# A nanobody against the lipoyl-binding domain of glycine cleavage H protein

A tyrosine on a short helix is the landmark of this site on the lipoyl-binding domain of glycine cleavage system H protein 1 from *Pseudomonas putida*. Beside the helix lie strands and loops rich in nonpolar residues.

Target sequence: SVTVGITAYAQNALGDVVFVQLPELQQYEKGNEASTVESVKAASGVYMPLTGEVVEVNGQLEDSPELVNEDPMGEGWFFRFI

Starting nanobody: QVQLQESGGGLVQAGGSLRLSCAASAADFSDYGLGWYRQAPGKERAAAAAASPGGDTYAADSVKGRFTISRDNAKNTVYLQMNSLKPEDTAVYYCAAEYGDVIGVIYWGQGTQVTVSS

Backbone model:
């Protein structure tokens, strides 16, 4: 499976994340907006790089969106697809 | 899928320089953000330098002024020029290709060891 999370550039540039909308467990086409993230600075869509099926989401981000900033390489992942 | 292969690591004395290269197999390489991450012994993997698809760059405070990321879209290659190396720069360096501006898919290379002796 492939894991979606914060990019290296954004780790420095993104302010505090305050809201994450996670995708449904379903198939998405390349380029579909599967998820969104909002920080104190901006809102951004999260787009599928390939057609694939979302098989797992990190539900912790709904209650603890700050994990994206605080543990980006660990518990701060968004979702996984195949 | 994107496959990444790092090269250019090795042993170097403090104060020295190395240039890391990462060759990517991706049809749309110019759409990817690129990053160099490093993992020092006993530490978590952390971003050292990054380049957006639009050409903006970032370097972590610990390497700012010493490390420069660059990309050559014609050759599907990203580079990390490392100058004024210090023993604390010793780590495995990983190339990453990232699809997405802020949040995205991250593809990883297998890593290349850089060792800086005092």
């Amino acid at each position: 499976s492939v894991t979606v999370g914060i990019t290296a550039y954004a780790q420095n540039a993104l302010g505090d994340v305050v809201f994450v909308q996670l995708p449904e467990l379903q198939q998405y086409e390349k380029g579909n907006e599967a998820s969104t993230v909002e920080s104190v600075k901006a809102a951004s869509g999260v787009y599928m790089p390939l057609t694939g099926e979302v098989v797992e989401v990190n539900g912790q981000l709904e209650d603890s969106p700050e994990l994206v900033n605080e543990d980006p390489m660990g518990e701060g992942w968004f979702f996984r697809f195949i | 899928q994107v496959q990444l292969q790092e090269s250019g690591g090795g042993l170097v004395q403090a104060g020295g320089s190395l240039r890391l290269s990462c060759a990517a197999s991706a049809a749309d390489f110019s759409d990817y953000g690129l990053g160099w991450y490093r993992q020092a012994p006993g530490k978590e993997r952390a971003a050292a330098a990054a380049a957006s698809p639009g050409g903006d760059t970032y370097a972590a405070d610990s390497v700012k002024g010493r490390f420069t990321i660059s990309r050559d879209n014609a050759k599907n290659t990203v580079y990390l020029q490392m100058n004024s190396l210090k023993p604390e720069d010793t780590a495995v360096y990983y190339c990453a290709a990232e699809y997405g501006d802020v949040i995205g898919v991250i593809y990883w290379g297998q890593g290349t060891q850089v060792t800086v002796s005092s």

Residues are numbered sequentially along each chain, not by an antibody scheme. All structures here are models, and every effect on binding is predicted from them rather than measured.

At the start, the nanobody's CDR2 and framework meet the target's helix at Ala8 and Tyr9, while CDR3 runs along target residues Gly5 to Thr7. Each mutant is built from, and compared with, the best design so far, called the parent.

## The helix edge and the CDR3 backbone

The first mutant, p.Asp56Gly, ranks lower than the parent. Asp56 in CDR2 rests against the target's Tyr9, and the glycine mutant has no reliable pose. Removing the side chain may both uncover the ring and loosen the loop.

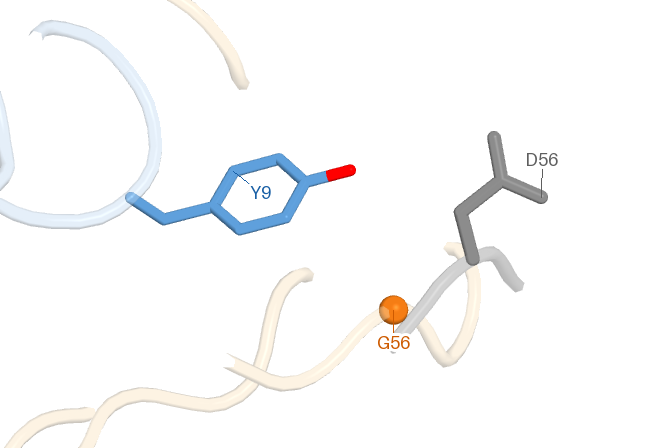
The p.Asp56Gly edit beside target Tyr9, with the old side chain in gray, the new one in orange and target residues in blue, as in all close-ups. These views use one predicted model apiece and draw its polar contacts as dashes; the text goes by what most predictions agree on, which may be fewer bonds.

With p.Asp101Leu/p.Val102Trp, predicted affinity falls sharply. Both CDR3 residues hydrogen-bond through their backbones to the target's Thr7, and Val102 also nestles among target Ala10, Leu14 and Ser44. The model cannot place this mutant with confidence. Tryptophan may be too large for the valine's niche, but the two edits cannot be separated.

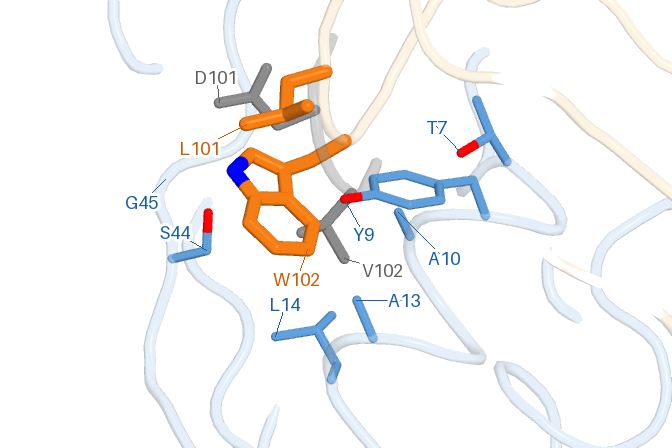
The p.Asp101Leu/p.Val102Trp edits near target Thr7, Ala10, Leu14 and Ser44.

The mutant p.Tyr99Val/p.Gly104His is far less likely to bind, by the model. In the parent's CDR3, Tyr99 lies on target Pro49 and Gly104 pairs backbone to backbone with target Gly5. No convincing complex emerges, so either the lost ring or the added bulk could be responsible.

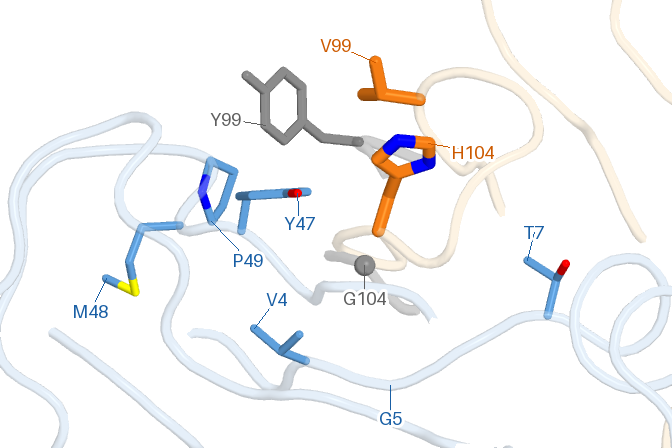
The p.Tyr99Val/p.Gly104His edits with target Gly5, Tyr47 and Pro49.

Predicted affinity falls with p.Glu98Phe. Glu98 in CDR3 contacts the target's Thr7 and Ala8 and hydrogen-bonds to the Ala8 backbone. A phenyl ring cannot supply that bond, which may explain why the mutant's pose is uncertain.

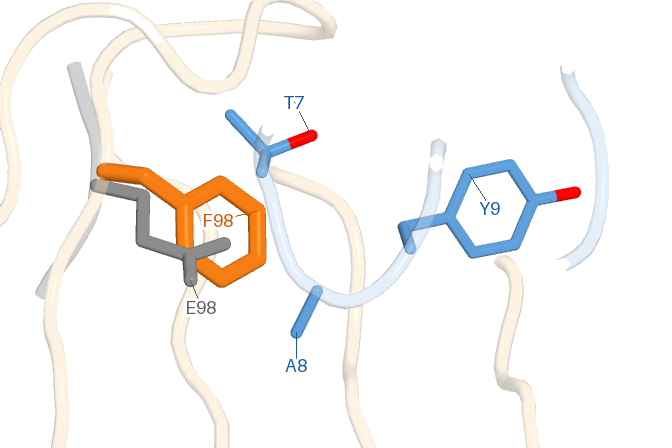
The p.Glu98Phe edit, laid onto the parent's pose, beside target Thr7, Ala8 and Tyr9.

On its own, p.Tyr99Val ranks higher and becomes the parent. Valine keeps the contact with target Pro49 and adds Leu50, a suitable partner for a nonpolar side chain. The rest of the loop adjusts: binder Ile103 gains target Val4 and Phe79 but loses Ile6, and binder Val102 leaves target Leu14 and Ser44. This result points to His104 as the problem in the earlier pair.

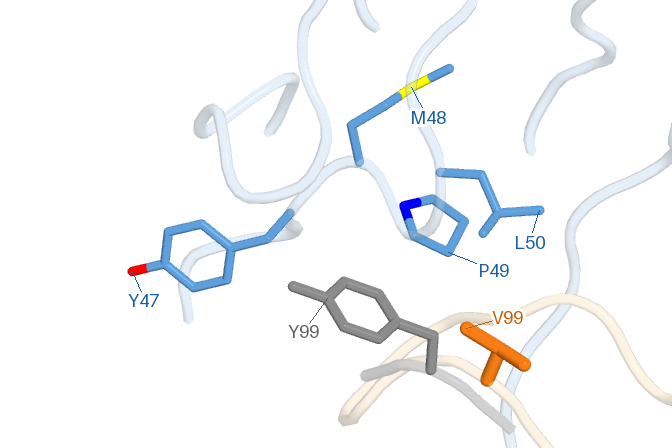
The p.Tyr99Val edit near target Tyr47, Pro49 and Leu50.

## CDR2 and CDR3 along the helix and strands

The mutant p.Ser52Leu/p.Asp101Gly ranks far lower. Ser52 in CDR2 touches the target's Tyr9, while Asp101 makes its backbone bond to target Thr7. Leucine might crowd the ring, or glycine might make CDR3 too flexible. Without a dependable pose, neither explanation can be preferred.

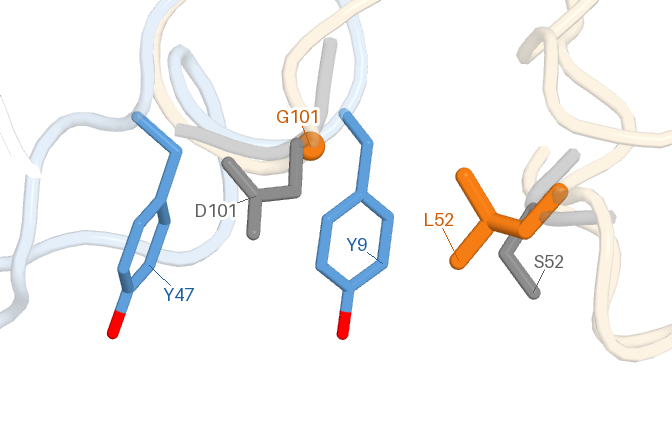
The p.Ser52Leu/p.Asp101Gly edits with target Tyr9 and Tyr47.

A steep fall in predicted affinity follows p.Gly104Tyr, which leaves no credible binding mode. The glycine's backbone pairing with target Gly5 probably brings the chains too close to admit a ring, an inference that also fits the histidine mutant.

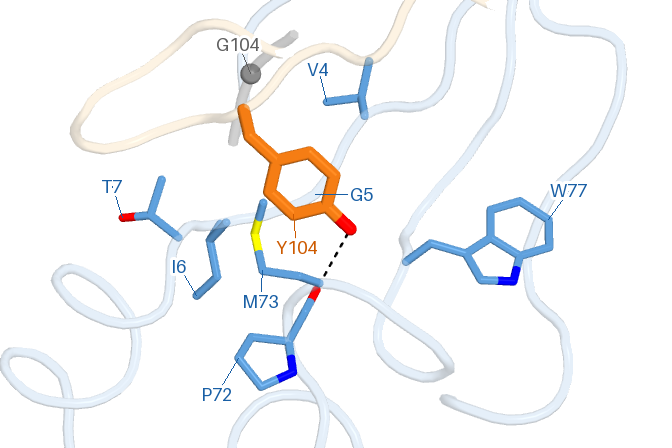
The p.Gly104Tyr edit among target Val4, Gly5, Ile6 and Trp77.

By the model, p.Tyr58Val/p.Val105His is much less likely to bind. Tyr58 in CDR2 lies against the target's Asn12, and Val105 in CDR3 against target Val2 and Phe81. The mutant cannot be placed reliably. Valine may be too short to reach the helix, or histidine too polar for its greasy neighbours.

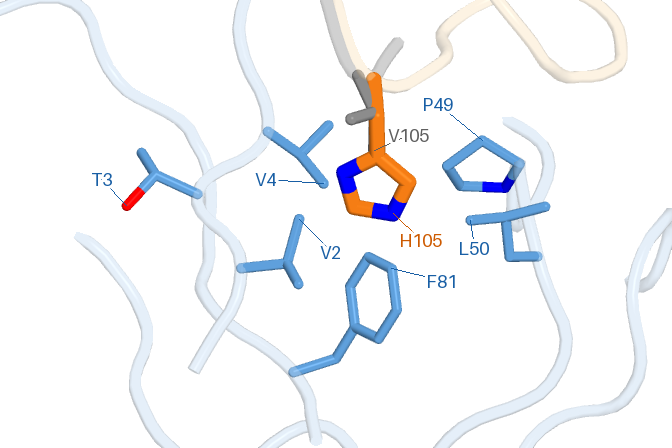
The p.Val105His edit, laid onto the parent's pose, near target Val2, Pro49 and Phe81.

The edit p.Asp101Glu leaves predicted affinity about level, and the parent stays. Both residues bond to target Thr7 through the backbone, so a longer side chain of the same charge would be expected to matter little.

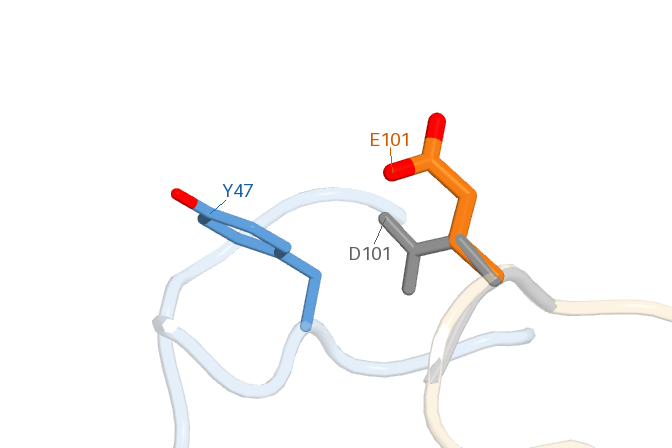
The p.Asp101Glu edit beside target Tyr47.

Predicted affinity rises with p.Ile103Val, which is carried forward. Valine retains the hydrophobic seat formed by target Val4, Gly5, Val46 and Phe78, giving up only Phe79. Being smaller by one carbon, it may fit more easily beneath the closely held loop.

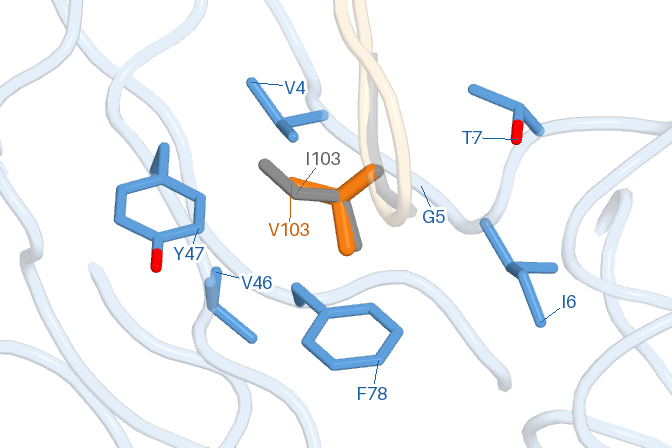
The p.Ile103Val edit against target Val4, Gly5, Val46 and Phe78.

The pair p.Tyr58Leu/p.Asp101Glu ranks higher and gives the next parent. Where Tyr58 touched only target Asn12, leucine spreads over Tyr9, Asn12 and Ala13, and binder Asp56 regains its contact with target Tyr9. Residue 101 trades backbone bonds to target Thr7 and Tyr9 for a glancing approach to Thr7 and Tyr47. Since Glu101 alone made little difference in an earlier parent, leucine's fit along the helix is the likelier source of the gain.

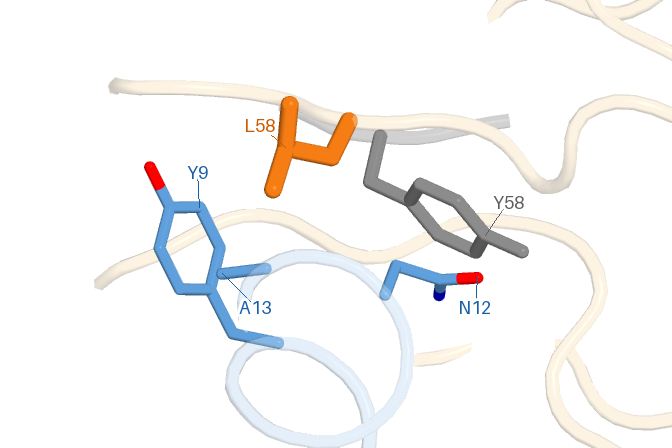
The p.Tyr58Leu edit against target Tyr9, Asn12 and Ala13.

## The nonpolar surface under CDR3

The mutant p.Val105Ala ranks much lower. Valine reaches the target's Val2 and Phe81, whereas alanine meets only Pro49. Binder Val99 also loses target Leu50, and binder Ile106 loses target Met73. With small side chains at both 99 and 105, this surface is probably left poorly covered.

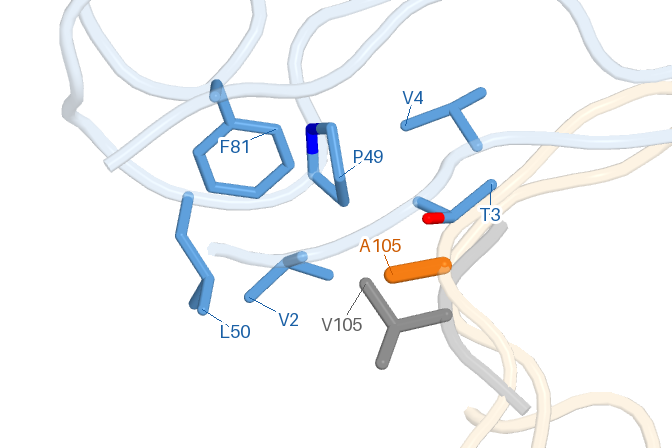
The p.Val105Ala edit near target Val2, Pro49 and Phe81.

The reversal p.Val103Ile lowers predicted affinity. Isoleucine reaches target Phe79 again, but binder Ile106 parts from target Met73. The preference for valine thus holds in a second background, and the extra contact brings no net benefit.

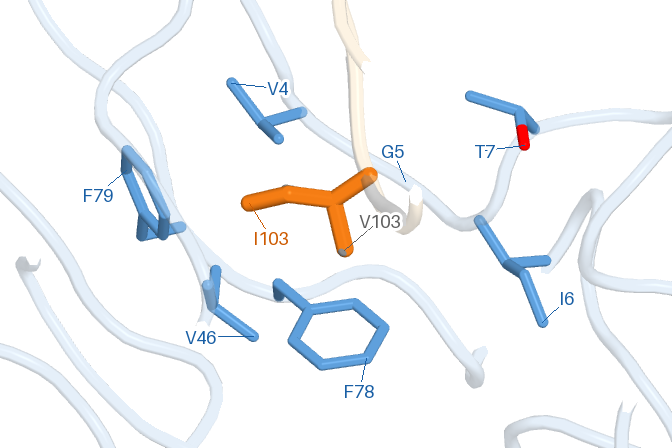
The p.Val103Ile edit with target Val46, Phe78 and Phe79.

The mutant p.Val99Tyr/p.Val105Ala is more likely to bind, by the model, and both edits are kept. Tyr99 gives up target Leu50 but lies across Tyr47, Met48 and Pro49. Ala105 leaves target Val2, keeps Phe81 and adds Pro49. Elsewhere, binder Val102 recovers target Leu14 and Ser44, binder Val103 exchanges target Val4 for Val37, and binder Ile106 loses target Met73.

Each edit had looked unfavourable in another setting: alanine beside Val99, and tyrosine beside Val105. The two positions therefore appear to be coupled, perhaps because the small alanine leaves room for the ring to settle over the target's Pro49.

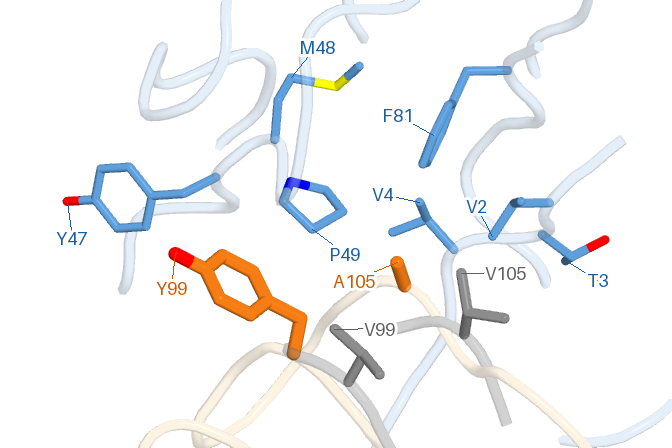
The p.Val99Tyr/p.Val105Ala edits around target Tyr47, Met48, Pro49 and Phe81.

## Close contacts at the helix and strand

Predicted affinity drops greatly with p.Ala50Asn. Ala50 in CDR2 sits against target Ala8 and Tyr9, but asparagine keeps only Ala8. Binder Leu58 also loses target Asn12, and binder Glu98 no longer packs against target Ala8. The larger, polar side chain seems to wedge the nanobody away from the helix.

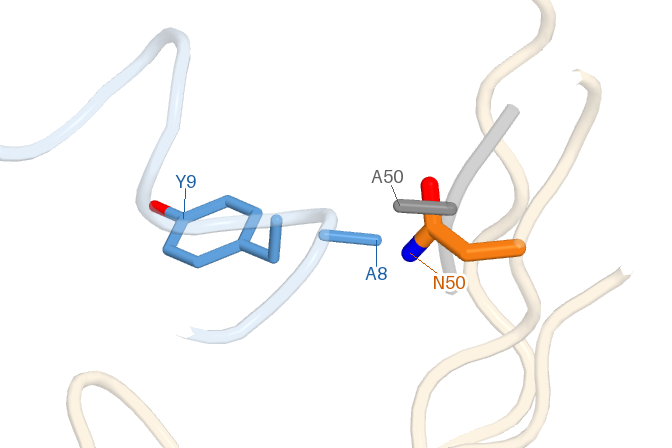
The p.Ala50Asn edit beside target Ala8 and Tyr9.

The mutant p.Glu101Arg/p.Gly104Arg ranks far below the parent and has no trustworthy pose. The residues replaced make backbone bonds to target Thr7 and Gly5, respectively. Crowding at 104 would agree with the histidine and tyrosine results, although the charge reversal at 101 may contribute.

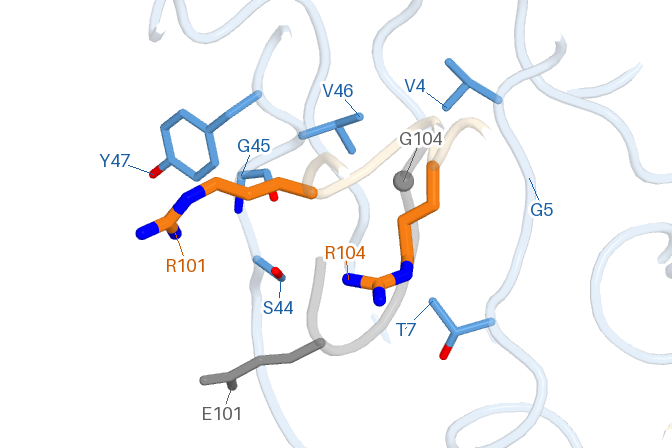
The p.Glu101Arg/p.Gly104Arg edits, laid onto the parent's pose, near target Gly5, Thr7 and Tyr47.

With p.Val103Gln, binding becomes far less likely, by the model, and no clear pose is found. Val103 sits among target Gly5, Val37, Val46 and Phe78, where a longer side chain ending in an amide would probably lack both room and hydrogen-bond partners.

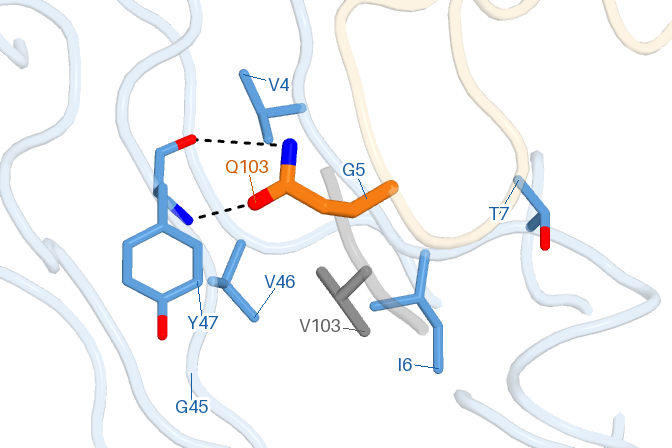
The p.Val103Gln edit near target Val4, Gly5 and Val46.

The edit p.Val103Thr also causes a large fall in predicted affinity and leaves the pose in doubt. Threonine has nearly the shape of valine, with a hydroxyl in place of one methyl. The result suggests that this pocket requires nonpolar chemistry as well as a suitable size.

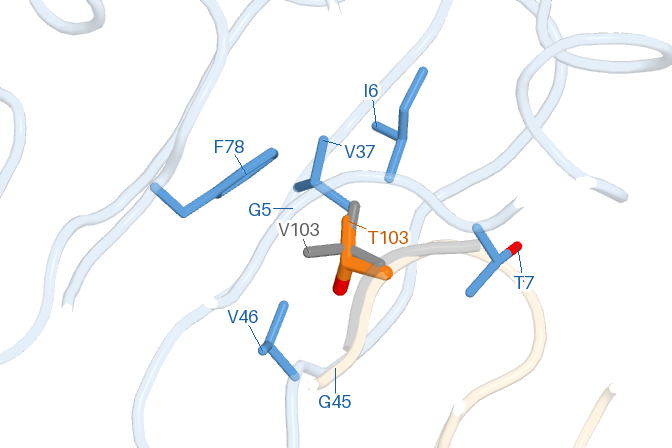
The p.Val103Thr edit among target Gly5, Val37, Val46 and Phe78.

## What the target wants from a binder

The best design overall carries p.Tyr58Leu/p.Asp101Glu/p.Ile103Val/p.Val105Ala, with the original Tyr99 restored. It ranks far higher than the start, and its interface is modelled with confidence.

Final nanobody: QVQLQESGGGLVQAGGSLRLSCAASAADFSDYGLGWYRQAPGKERAAAAAASPGGDTLAADSVKGRFTISRDNAKNTVYLQMNSLKPEDTAVYYCAAEYGEVVGAIYWGQGTQVTVSS

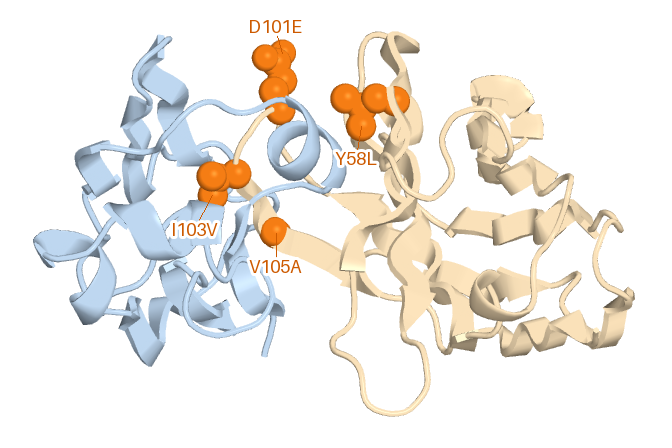
The whole final complex, with the target in pale blue, the binder in pale orange and side chains that differ from the start as orange spheres.

The predictions favor a CDR3 that lies close along the target's strand, with binder Val102, Gly104 and Ile106 pairing through their backbones with target Thr7, Gly5 and Thr3. Position 104 does best as glycine. Position 103 prefers a compact hydrocarbon side chain against target Val46 and Phe78, with valine ahead of isoleucine. Positions 99 and 105 are best chosen together, tyrosine with alanine being the favored pair around target Pro49. Either acidic residue serves at 101.

At the target's helix, the predictions favor a small Ala50, an aliphatic Leu58, Asp56 against target Tyr9, and Glu98 bonding to the backbone of target Ala8. The framework residues Tyr37 and Trp108 also contact the target but were never varied.

The predictions argue against bulk at binder position 104, polar groups at 103, a larger polar residue at 50, loss of the side chain at 56 or the hydrogen bond at 98, and shrinking 105 while 99 is also small.